The target was an FCP1 homology domain-containing protein, whose residues carry no prefix below: MAKTKIMVFTEGTLIMHPGAKGHSGGLPVFRLFNYSLSVRDYKNYIPIGNCVEKLKKWVKQGAEIVYLTSRRKPKEIKMIQGILDKYEFPKGKLLHREGDENYNDVAERVIPDILIEDDCESIGGEKEMTITFVKPEIKRKIKSICVKEFGGIDHLPDDFHKL

The starting antibody Fv, with heavy (H:) and light (L:) chains each numbered sequentially, was: VH: QVQLVQSGAEVKKPGASVKVSCKASGYTFTDYLIHWVRQAPGQGLEWVGWINPKDGITFYAQKFRGRVTMTRDTSISTAYMELSRLRSDDTAVYYCARALEEQSPFDAAFDPWGRGTLVTVSS VL: QAVLTQPPSVSGAPGQRVTISCTGSSSGGVIFHFFHWYQQLPGTAPKLLIYENNKRPSGVPDRFSGSKSGTSASLAITGLQAEDEADYYCQSFDVSKITPVFGGGTQLTVL

Computed backbone of the complex, before any changes:
Amino acid sequence: MAKTKIMVFTEGTLIMHPGAKGHSGGLPVFRLFNYSLSVRDYKNYIPIGNCVEKLKKWVKQGAEIVYLTSRRKPKEIKMIQGILDKYEFPKGKLLHREGDENYNDVAERVIPDILIEDDCESIGGEKEMTITFVKPEIKRKIKSICVKEFGGIDHLPDDFHKL
Amino acid sequence: QVQLVQSGAEVKKPGASVKVSCKASGYTFTDYLIHWVRQAPGQGLEWVGWINPKDGITFYAQKFRGRVTMTRDTSISTAYMELSRLRSDDTAVYYCARALEEQSPFDAAFDPWGRGTLVTVSS
Amino acid sequence: QAVLTQPPSVSGAPGQRVTISCTGSSSGGVIFHFFHWYQQLPGTAPKLLIYENNKRPSGVPDRFSGSKSGTSASLAITGLQAEDEADYYCQSFDVSKITPVFGGGTQLTVL
Repeated sequence: MAKTKIMVFTEGTLIMHPGAKGHSGGLPVFRLFNYSLSVRDYKNYIPIGNCVEKLKKWVKQGAEIVYLTSRRKPKEIKMIQGILDKYEFPKGKLLHREGDENYNDVAERVIPDILIEDDCESIGGEKEMTITFVKPEIKRKIKSICVKEFGGIDHLPDDFHKL
Repeated sequence: QVQLVQSGAEVKKPGASVKVSCKASGYTFTDYLIHWVRQAPGQGLEWVGWINPKDGITFYAQKFRGRVTMTRDTSISTAYMELSRLRSDDTAVYYCARALEEQSPFDAAFDPWGRGTLVTVSS
Repeated sequence: QAVLTQPPSVSGAPGQRVTISCTGSSSGGVIFHFFHWYQQLPGTAPKLLIYENNKRPSGVPDRFSGSKSGTSASLAITGLQAEDEADYYCQSFDVSKITPVFGGGTQLTVL
């Protein structure tokens, strides 16, 4: 039997810039970092909560993790991979949109059993979510889980069979 | 070799100010944050704040906000920490230390450290 | 405020193994991703010994090792030597305040 495949977004779901802490439902709370920080400061991204340990528990139970980044440029994708490596995220492919792809195109060629993404509150909310655009016949094969942007995945069950 | 050379010991009275210098060599000064850490006699390490020499942005521990000012002079690769309204409990060795990684204000280790500057505050 | 608690002292005989614990406070949901360790010989500046939980800088002997479990970390020293007599500090990062935090330090005595 093939492993359960969990596709999970990186930026906003698993990792964030510390300057965005407390952003959910409001403005970033650390104004003194505004001049030193930018959304492109990927090397300073950190895990949201204890997500690394959560993902490790799911892998120990037999899940396969596949990551999806919002970045397209090779140097930026390499920096995101560097953060996953630095914080010892479970090994898994780091996917990205290619050419004219949208996120749903990536989800449709992978067809994960579970898709975990954030609600995109800062950039338009639910209408920006990947699952919204997935073809209906493929969408019913995917269990979609939505978390709060920058809220992480700590609240999700440790047993991935209960997702 | 990467070095941080600090100014010499200072003796101050309560209410005065002190300015400690930290001259960097052996690396690109503007690429790495400089942290300041103090150690009172017989006590542990206490973080004071950091400066990013690239843009001069600072971040201070809450305890020191309003009394500490960190600056730098990129032309001579030197960071400064000034502490005002000194009290006797400010007596400590003040270290500068470099963040281990370039432009990494979060989750950083410190390497190298300066040798420390003893600041004594007594009446 | 996040707190890192270390035993005030530990001791061992030459050739033995000792461990030094660093326990993060769990109050307020503070999260520590990385632990770093420093050795401070008497009258000297701290020296980086272990970074990012278990990595050794060049020049640090492999008899020094580090590990992390949840909000706790451990420094292990095997083959204890007289020159290991020093103070040892753990350090982590309080994500909620965006600040470094030091443990209180541990005095290692070699008997």

All structures, and all judgments of stronger, weaker or unchanged binding, were computed rather than measured.

## Variant 1

L:I98->L altered a CDR-L3 residue that rested against target F33. The predicted effect was stronger binding, and the variant became the incumbent. The leucine met P18 and F30 instead, while H:D107 lost its hydrogen bond to Y87. As the two side chains are isomers, the gain probably reflected a better-fitting shape.

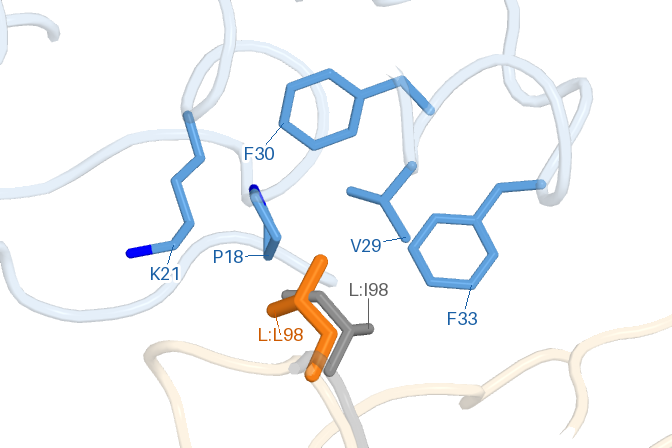
L:I98->L is shown with the old side chain in gray, the new one in orange, and target residues including P18, F30 and F33 in blue. These views use one predicted model apiece and draw its polar contacts as dashes; the text goes by what most predictions agree on, which may be fewer bonds.

## Variant 2

In CDR-H3, H:P105->S replaced a proline that only grazed target N44. In the predictions this mutant looked like a large step backward, and it was discarded. It could not be placed reliably on the target. A small polar residue may have supplied neither the backbone restraint nor the nonpolar surface of proline.

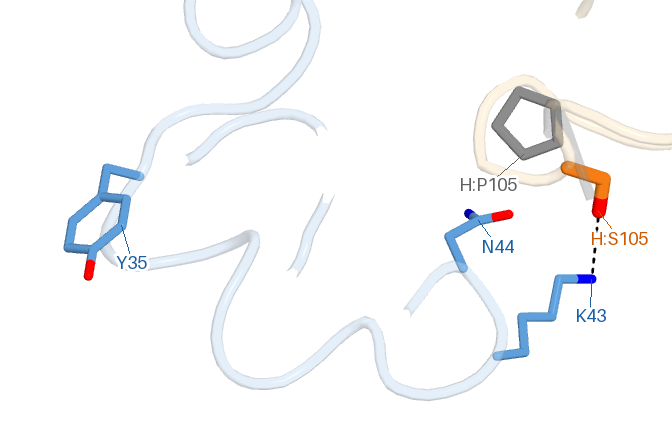
H:P105->S is shown with target Y35, K43 and N44.

## Variant 3

H:Q103->F + L:V95->Y changed a CDR-H3 glutamine with a backbone hydrogen bond to N44, and a CDR-L3 valine that brushed K21 and I46. Compared with the incumbent, this binder showed a large loss of predicted affinity and was dropped. No dependable binding mode emerged. Either aromatic ring might have crowded the interface.

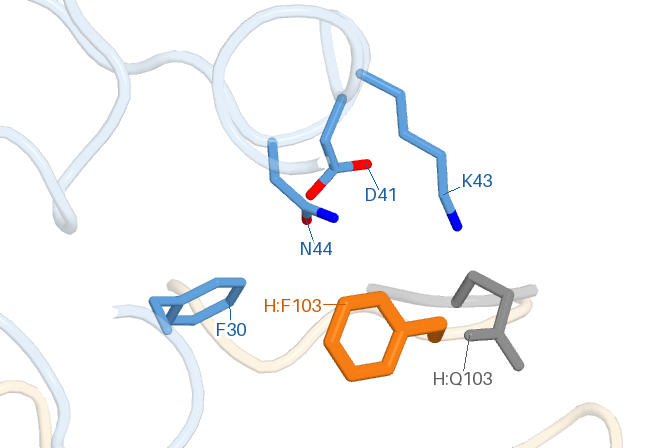
H:Q103->F is shown with target D41, K43 and N44.

## Variant 4

H:F106->I + L:S96->F removed a CDR-H3 ring lying against H17, P18, F33 and N44, and enlarged a CDR-L3 serine in marginal contact with K21. The expected effect was much weaker binding, so the incumbent stood. The complex could not be modelled with confidence. Loss of the broad ring contact was a plausible cause, although the added light-chain bulk could have contributed.

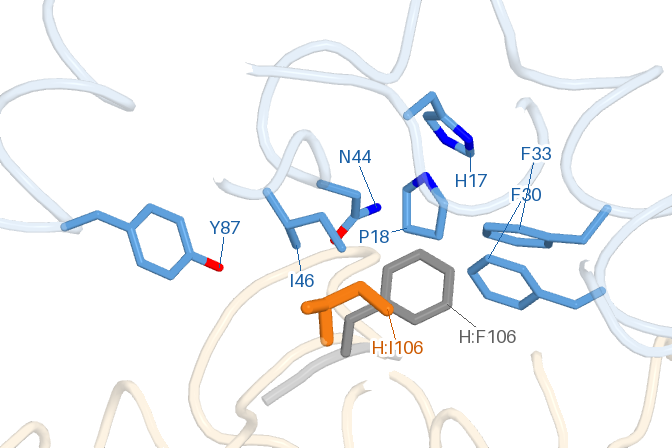
H:F106->I is shown with target H17, P18, F33 and N44.

## Variant 5

L:N54->K + L:K97->S changed a CDR-L2 asparagine that scarcely reached E88 and a CDR-L3 lysine without a stable target contact. The mutant looked like an improvement in the predictions, and both mutations were carried forward. L:K54 formed a salt bridge with E88, while L:S97 lightly touched target L27. Charge pairing offered a likely explanation, but neither mutation was tested alone.

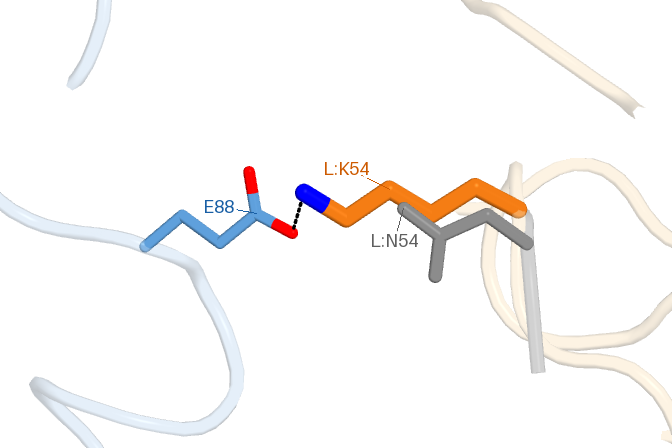
L:N54->K is shown with target E88.

## Variant 6

L:H33->Y + L:S97->W enlarged two residues. The CDR-L1 histidine had lain against P47 and Y87 and hydrogen-bonded to the P47 backbone, and the serine had grazed target L27. Relative to the incumbent, predicted affinity fell, and the pair was rejected. Tyrosine kept the packing but bonded to the G49 backbone instead, and tryptophan found no lasting partner. The shifted bond or an exposed indole may have been responsible.

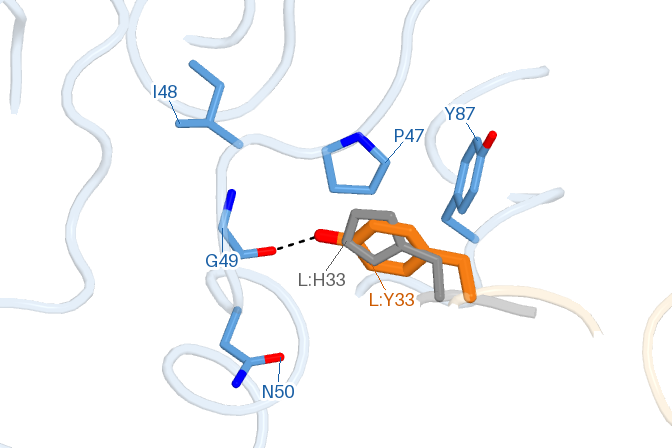
L:H33->Y is shown with target P47, G49 and Y87.

## Variant 7

H:F59->L reduced a CDR-H2 side chain that leaned on target L27. Binding was predicted to become neither appreciably stronger nor weaker, and phenylalanine was retained. Leucine made no persistent contact, and L:L98 lost touch with F30, suggesting that these contacts contributed little.

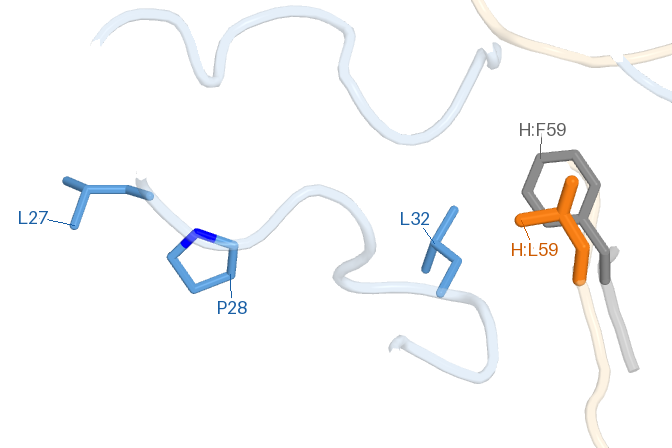
H:F59->L is shown with target L27, P28 and L32.

## Variant 8

H:P105->L + L:F34->M replaced the CDR-H3 proline that grazed N44 and a CDR-L1 phenylalanine set against K86 and Y87. The modelled mutant looked like an improvement and became the incumbent.

H:L105 packed against Y35 and N44 and made a backbone hydrogen bond to N44, while L:M34 kept both partners of the old ring. Elsewhere, H:D107 gained packing with Y87 and L:N53 a hydrogen bond to E88, whereas the L:K54 salt bridge and the L:L98 contact with F30 disappeared. Leucine offers longer nonpolar reach and the backbone NH that proline lacks, which may explain the gain, although the methionine's share was unresolved.

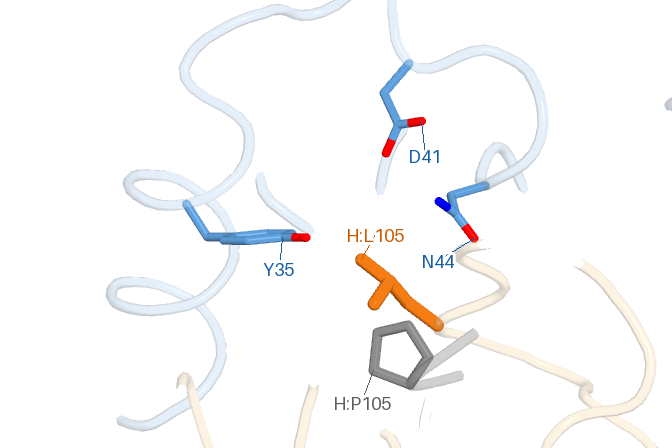
H:P105->L is shown with target Y35, D41 and N44.

## Variant 9

H:N52->F + L:H33->L exchanged a CDR-H2 asparagine hydrogen-bonded to Y35 and the histidine contacting P47 and Y87. Against the incumbent, the binder showed a loss of computed affinity and was set aside. Phenylalanine had no steady partner, and leucine traded P47 for I46. L:K54 regained its salt bridge, but the links from L:N53 to E88 and from framework L:K68 to E53 were lost. The forfeited polar interactions probably outweighed any new packing.

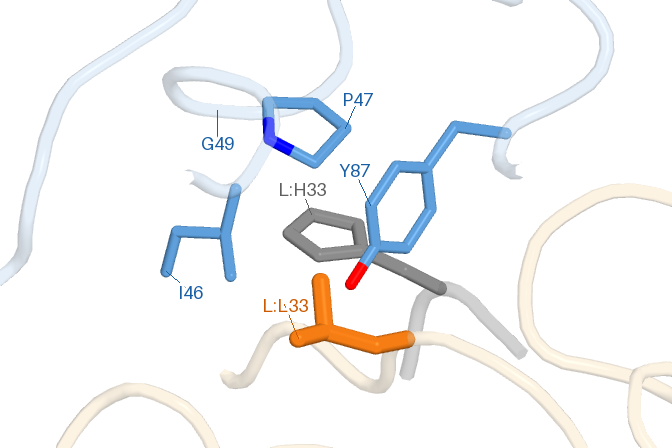
L:H33->L is shown with target I46, P47 and Y87.

## Variant 10

H:D107->W replaced a CDR-H3 aspartate that both packed against and hydrogen-bonded to Y87. The predicted effect was much weaker binding, and aspartate stayed. No reliable complex was obtained. The site probably suited a compact acceptor for the tyrosine hydroxyl and lacked room for an indole.

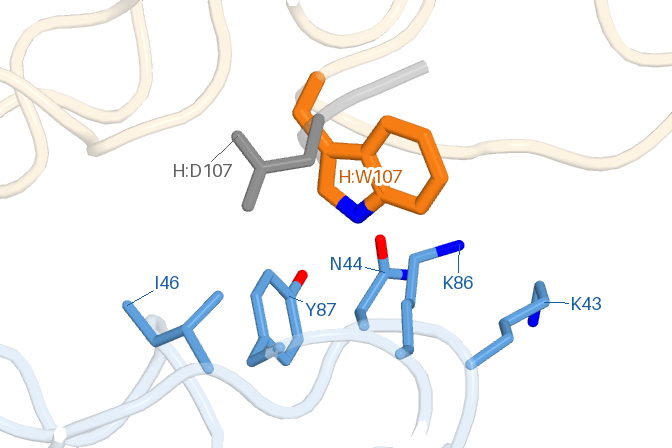
H:D107->W is shown with target I46, K86 and Y87.

## Variant 11

H:I57->R put a charge on a CDR-H2 position that rested on Y35. The predictions made this mutant look like an even trade, and it was not adopted. Arginine hydrogen-bonded to the backbone of target L32, and H:F59 gained contact with V29, perhaps offsetting the lost packing.

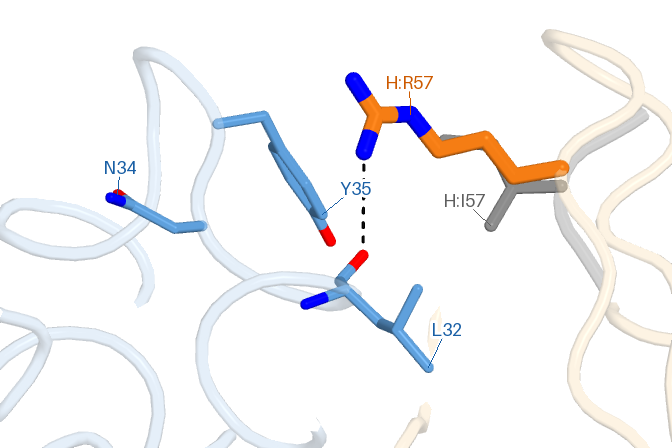
H:I57->R is shown with target L32, N34 and Y35.

## Variant 12

H:D55->V + L:H33->V changed a CDR-H2 aspartate that touched and hydrogen-bonded to Y35, together with the histidine on P47 and Y87. Predicted affinity fell far below that of the incumbent, which was kept. The binder shifted on the target, H:V55 held no stable contact, and L:V33 retained only Y87. E88 again paired with L:K54 in place of L:N53. Short, nonpolar valines probably loosened the hold on two separate patches.

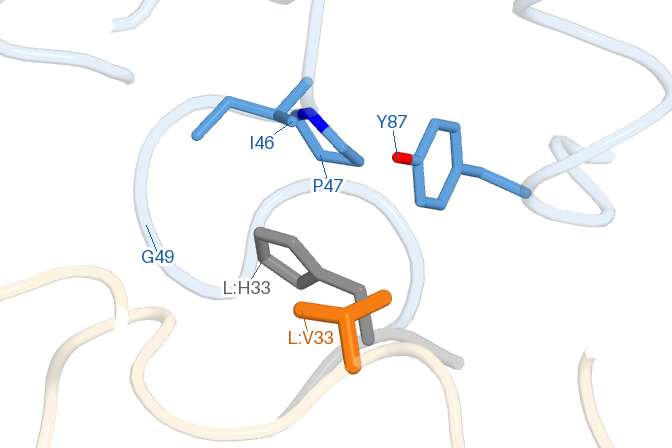
L:H33->V is shown with target I46, P47 and Y87.

## Variant 13

H:D107->L + L:H33->Y altered two neighbours of Y87: the aspartate hydrogen-bonded to it and the histidine that also met P47. The expected effect was weaker binding, and neither mutation was kept.

Leucine lay against I46 and Y87 without a hydrogen bond. Tyrosine added packing with G49 and V52 and bonded to the backbones of G49, N50 and C51. The heavy chain gained nonpolar contacts elsewhere, but L:E52 lost K86 and L:N53 lost E88. The added contacts did not explain the decline, which may have reflected the missing aspartate bond.

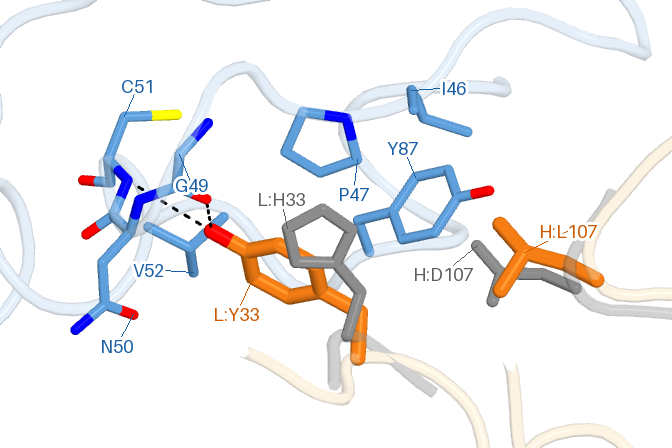
H:D107->L + L:H33->Y is shown with target I46, G49, N50, C51 and Y87.

## Variant 14

H:D55->Y + H:F106->L replaced the aspartate bonded to Y35 and the ring then contacting target P18, L32 and N44. The modelled mutant looked like a step backward and was rejected. The binding mode shifted, and tyrosine found no lasting contact. Leucine held only N44, through packing and a backbone hydrogen bond, while L:L98 regained F30 and L:E52 left K86. Reduced engagement of Y35 and of the nonpolar patch could each have mattered.

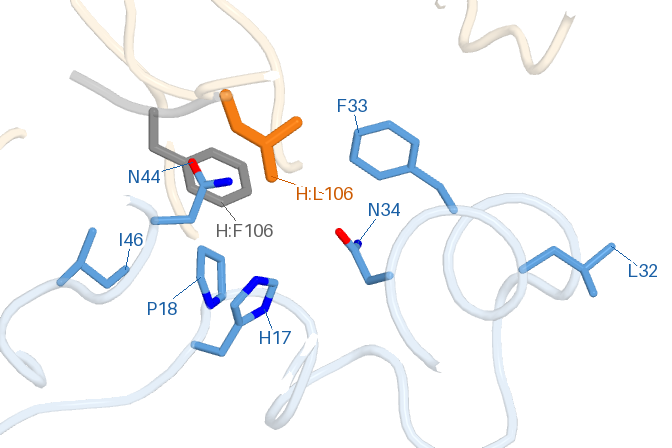
H:F106->L is shown with target P18, L32 and N44.

## Variant 15

H:L105->P + L:H33->K restored proline where leucine had engaged Y35 and N44, and replaced the histidine on P47 and Y87. Compared with the incumbent, the binder showed a large loss of predicted affinity and was discarded. Proline touched only F33 and lacked the backbone bond to N44. Lysine preserved the histidine's packing and bonded to the P47 and G49 backbones. H:I57 gained target L32, and L:L98 lost P18. These changes pointed toward the proline, though a cost from the lysine's charge could not be excluded.

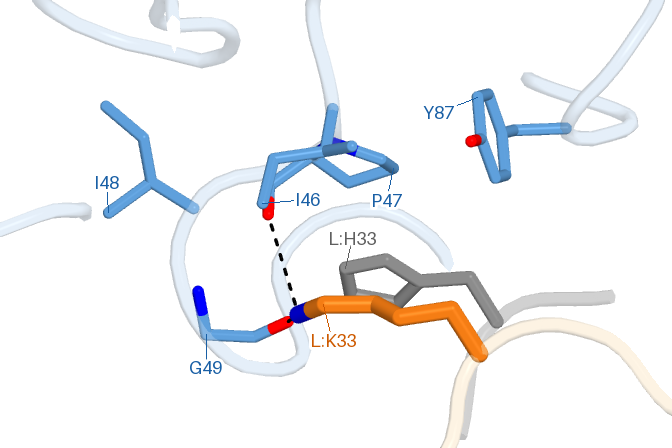
L:H33->K is shown with target P47, G49 and Y87.

## Variant 16

H:Q103->L + L:H33->L replaced the glutamine with a backbone bond to N44 and the histidine beside P47 and Y87. The computed effect was weaker binding, and the incumbent remained. The N44 bond survived, while L:L33 again traded P47 for I46. L:M34 lost K86, and E88 switched from L:N53 to L:K54. The resemblance to variant 9 implicated the shared light-chain mutation without isolating it.

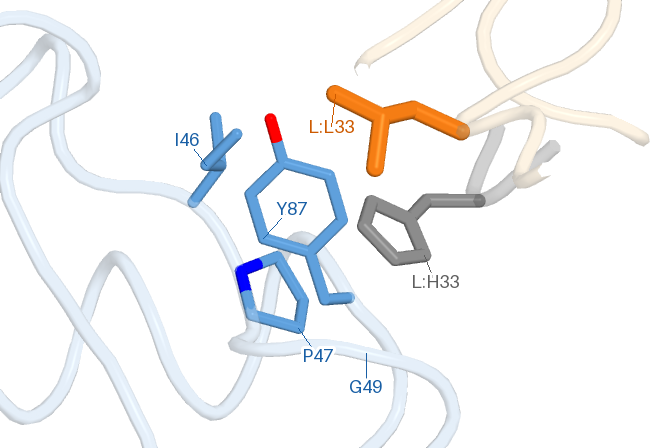
L:H33->L is shown with target I46, P47, G49 and Y87.

## Variant 17

H:S104->R + H:F106->Y changed a CDR-H3 serine that skimmed N44 and the ring against target P18, L32 and N44. In the predictions the mutant looked about level with the incumbent and was not adopted. Tyrosine kept P18 and N44, consistent with tolerance of an aromatic replacement. Arginine lay against the like-charged K86, a repulsion perhaps balanced by a new salt bridge from H:E101 to K86. L:H33 also gained contact with I46.

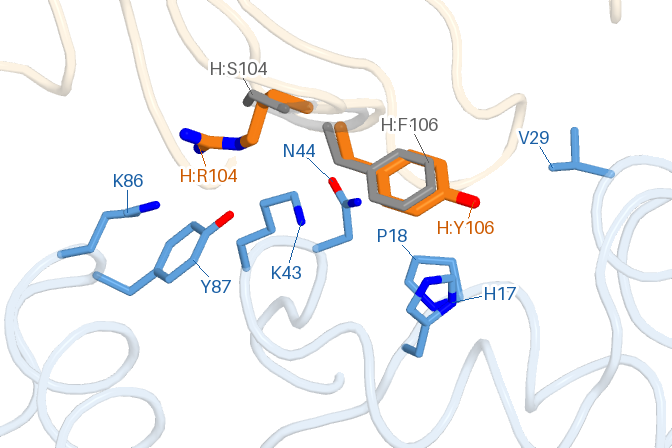
H:S104->R + H:F106->Y is shown with target P18, N44 and K86.

## Preferences of the target

The best design was variant 8, which carried H:P105->L + L:F34->M + L:N54->K + L:K97->S + L:I98->L. Its predicted binding was far better than that of the start, and its interface was modelled with moderate confidence.

Its sequence was: VH: QVQLVQSGAEVKKPGASVKVSCKASGYTFTDYLIHWVRQAPGQGLEWVGWINPKDGITFYAQKFRGRVTMTRDTSISTAYMELSRLRSDDTAVYYCARALEEQSLFDAAFDPWGRGTLVTVSS VL: QAVLTQPPSVSGAPGQRVTISCTGSSSGGVIFHMFHWYQQLPGTAPKLLIYENKKRPSGVPDRFSGSKSGTSASLAITGLQAEDEADYYCQSFDVSSLTPVFGGGTQLTVL

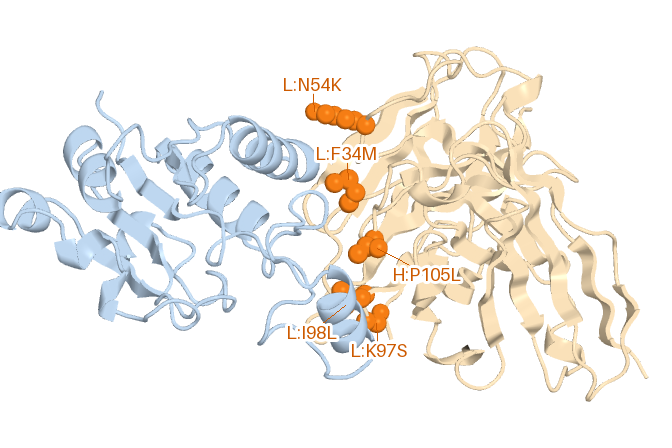
The final complex is shown with the target in pale blue, the binder in pale orange, and side chains differing from the start as orange spheres.

The predictions favored a CDR-H3 that held target K43 and N44 through backbone hydrogen bonds, with leucine at H:105 reaching Y35, an aromatic ring at H:106 against P18, and a compact aspartate at H:107 bonded to Y87. In CDR-H2 they favored the small polar H:N52 and H:D55 as partners for Y35, whereas H:57 and H:59 each tolerated a substitution. The preferred light chain had histidine at L:33 against P47 and Y87, methionine at L:34 against K86 and Y87, leucine at L:98 on P18, and polar or basic CDR-L2 residues near E88.

The predictions disfavored serine at H:105 and tryptophan at H:107, each tested alone. Evidence from paired mutations, necessarily less specific, argued against aliphatic residues at H:106, hydrophobic or aromatic ones at H:52 and H:55, and simultaneous aromatics at H:103 and L:95. Every variant that replaced L:H33 also ranked lower, even when it added hydrogen bonds, so a richer set of contacts did not by itself mean better predicted binding.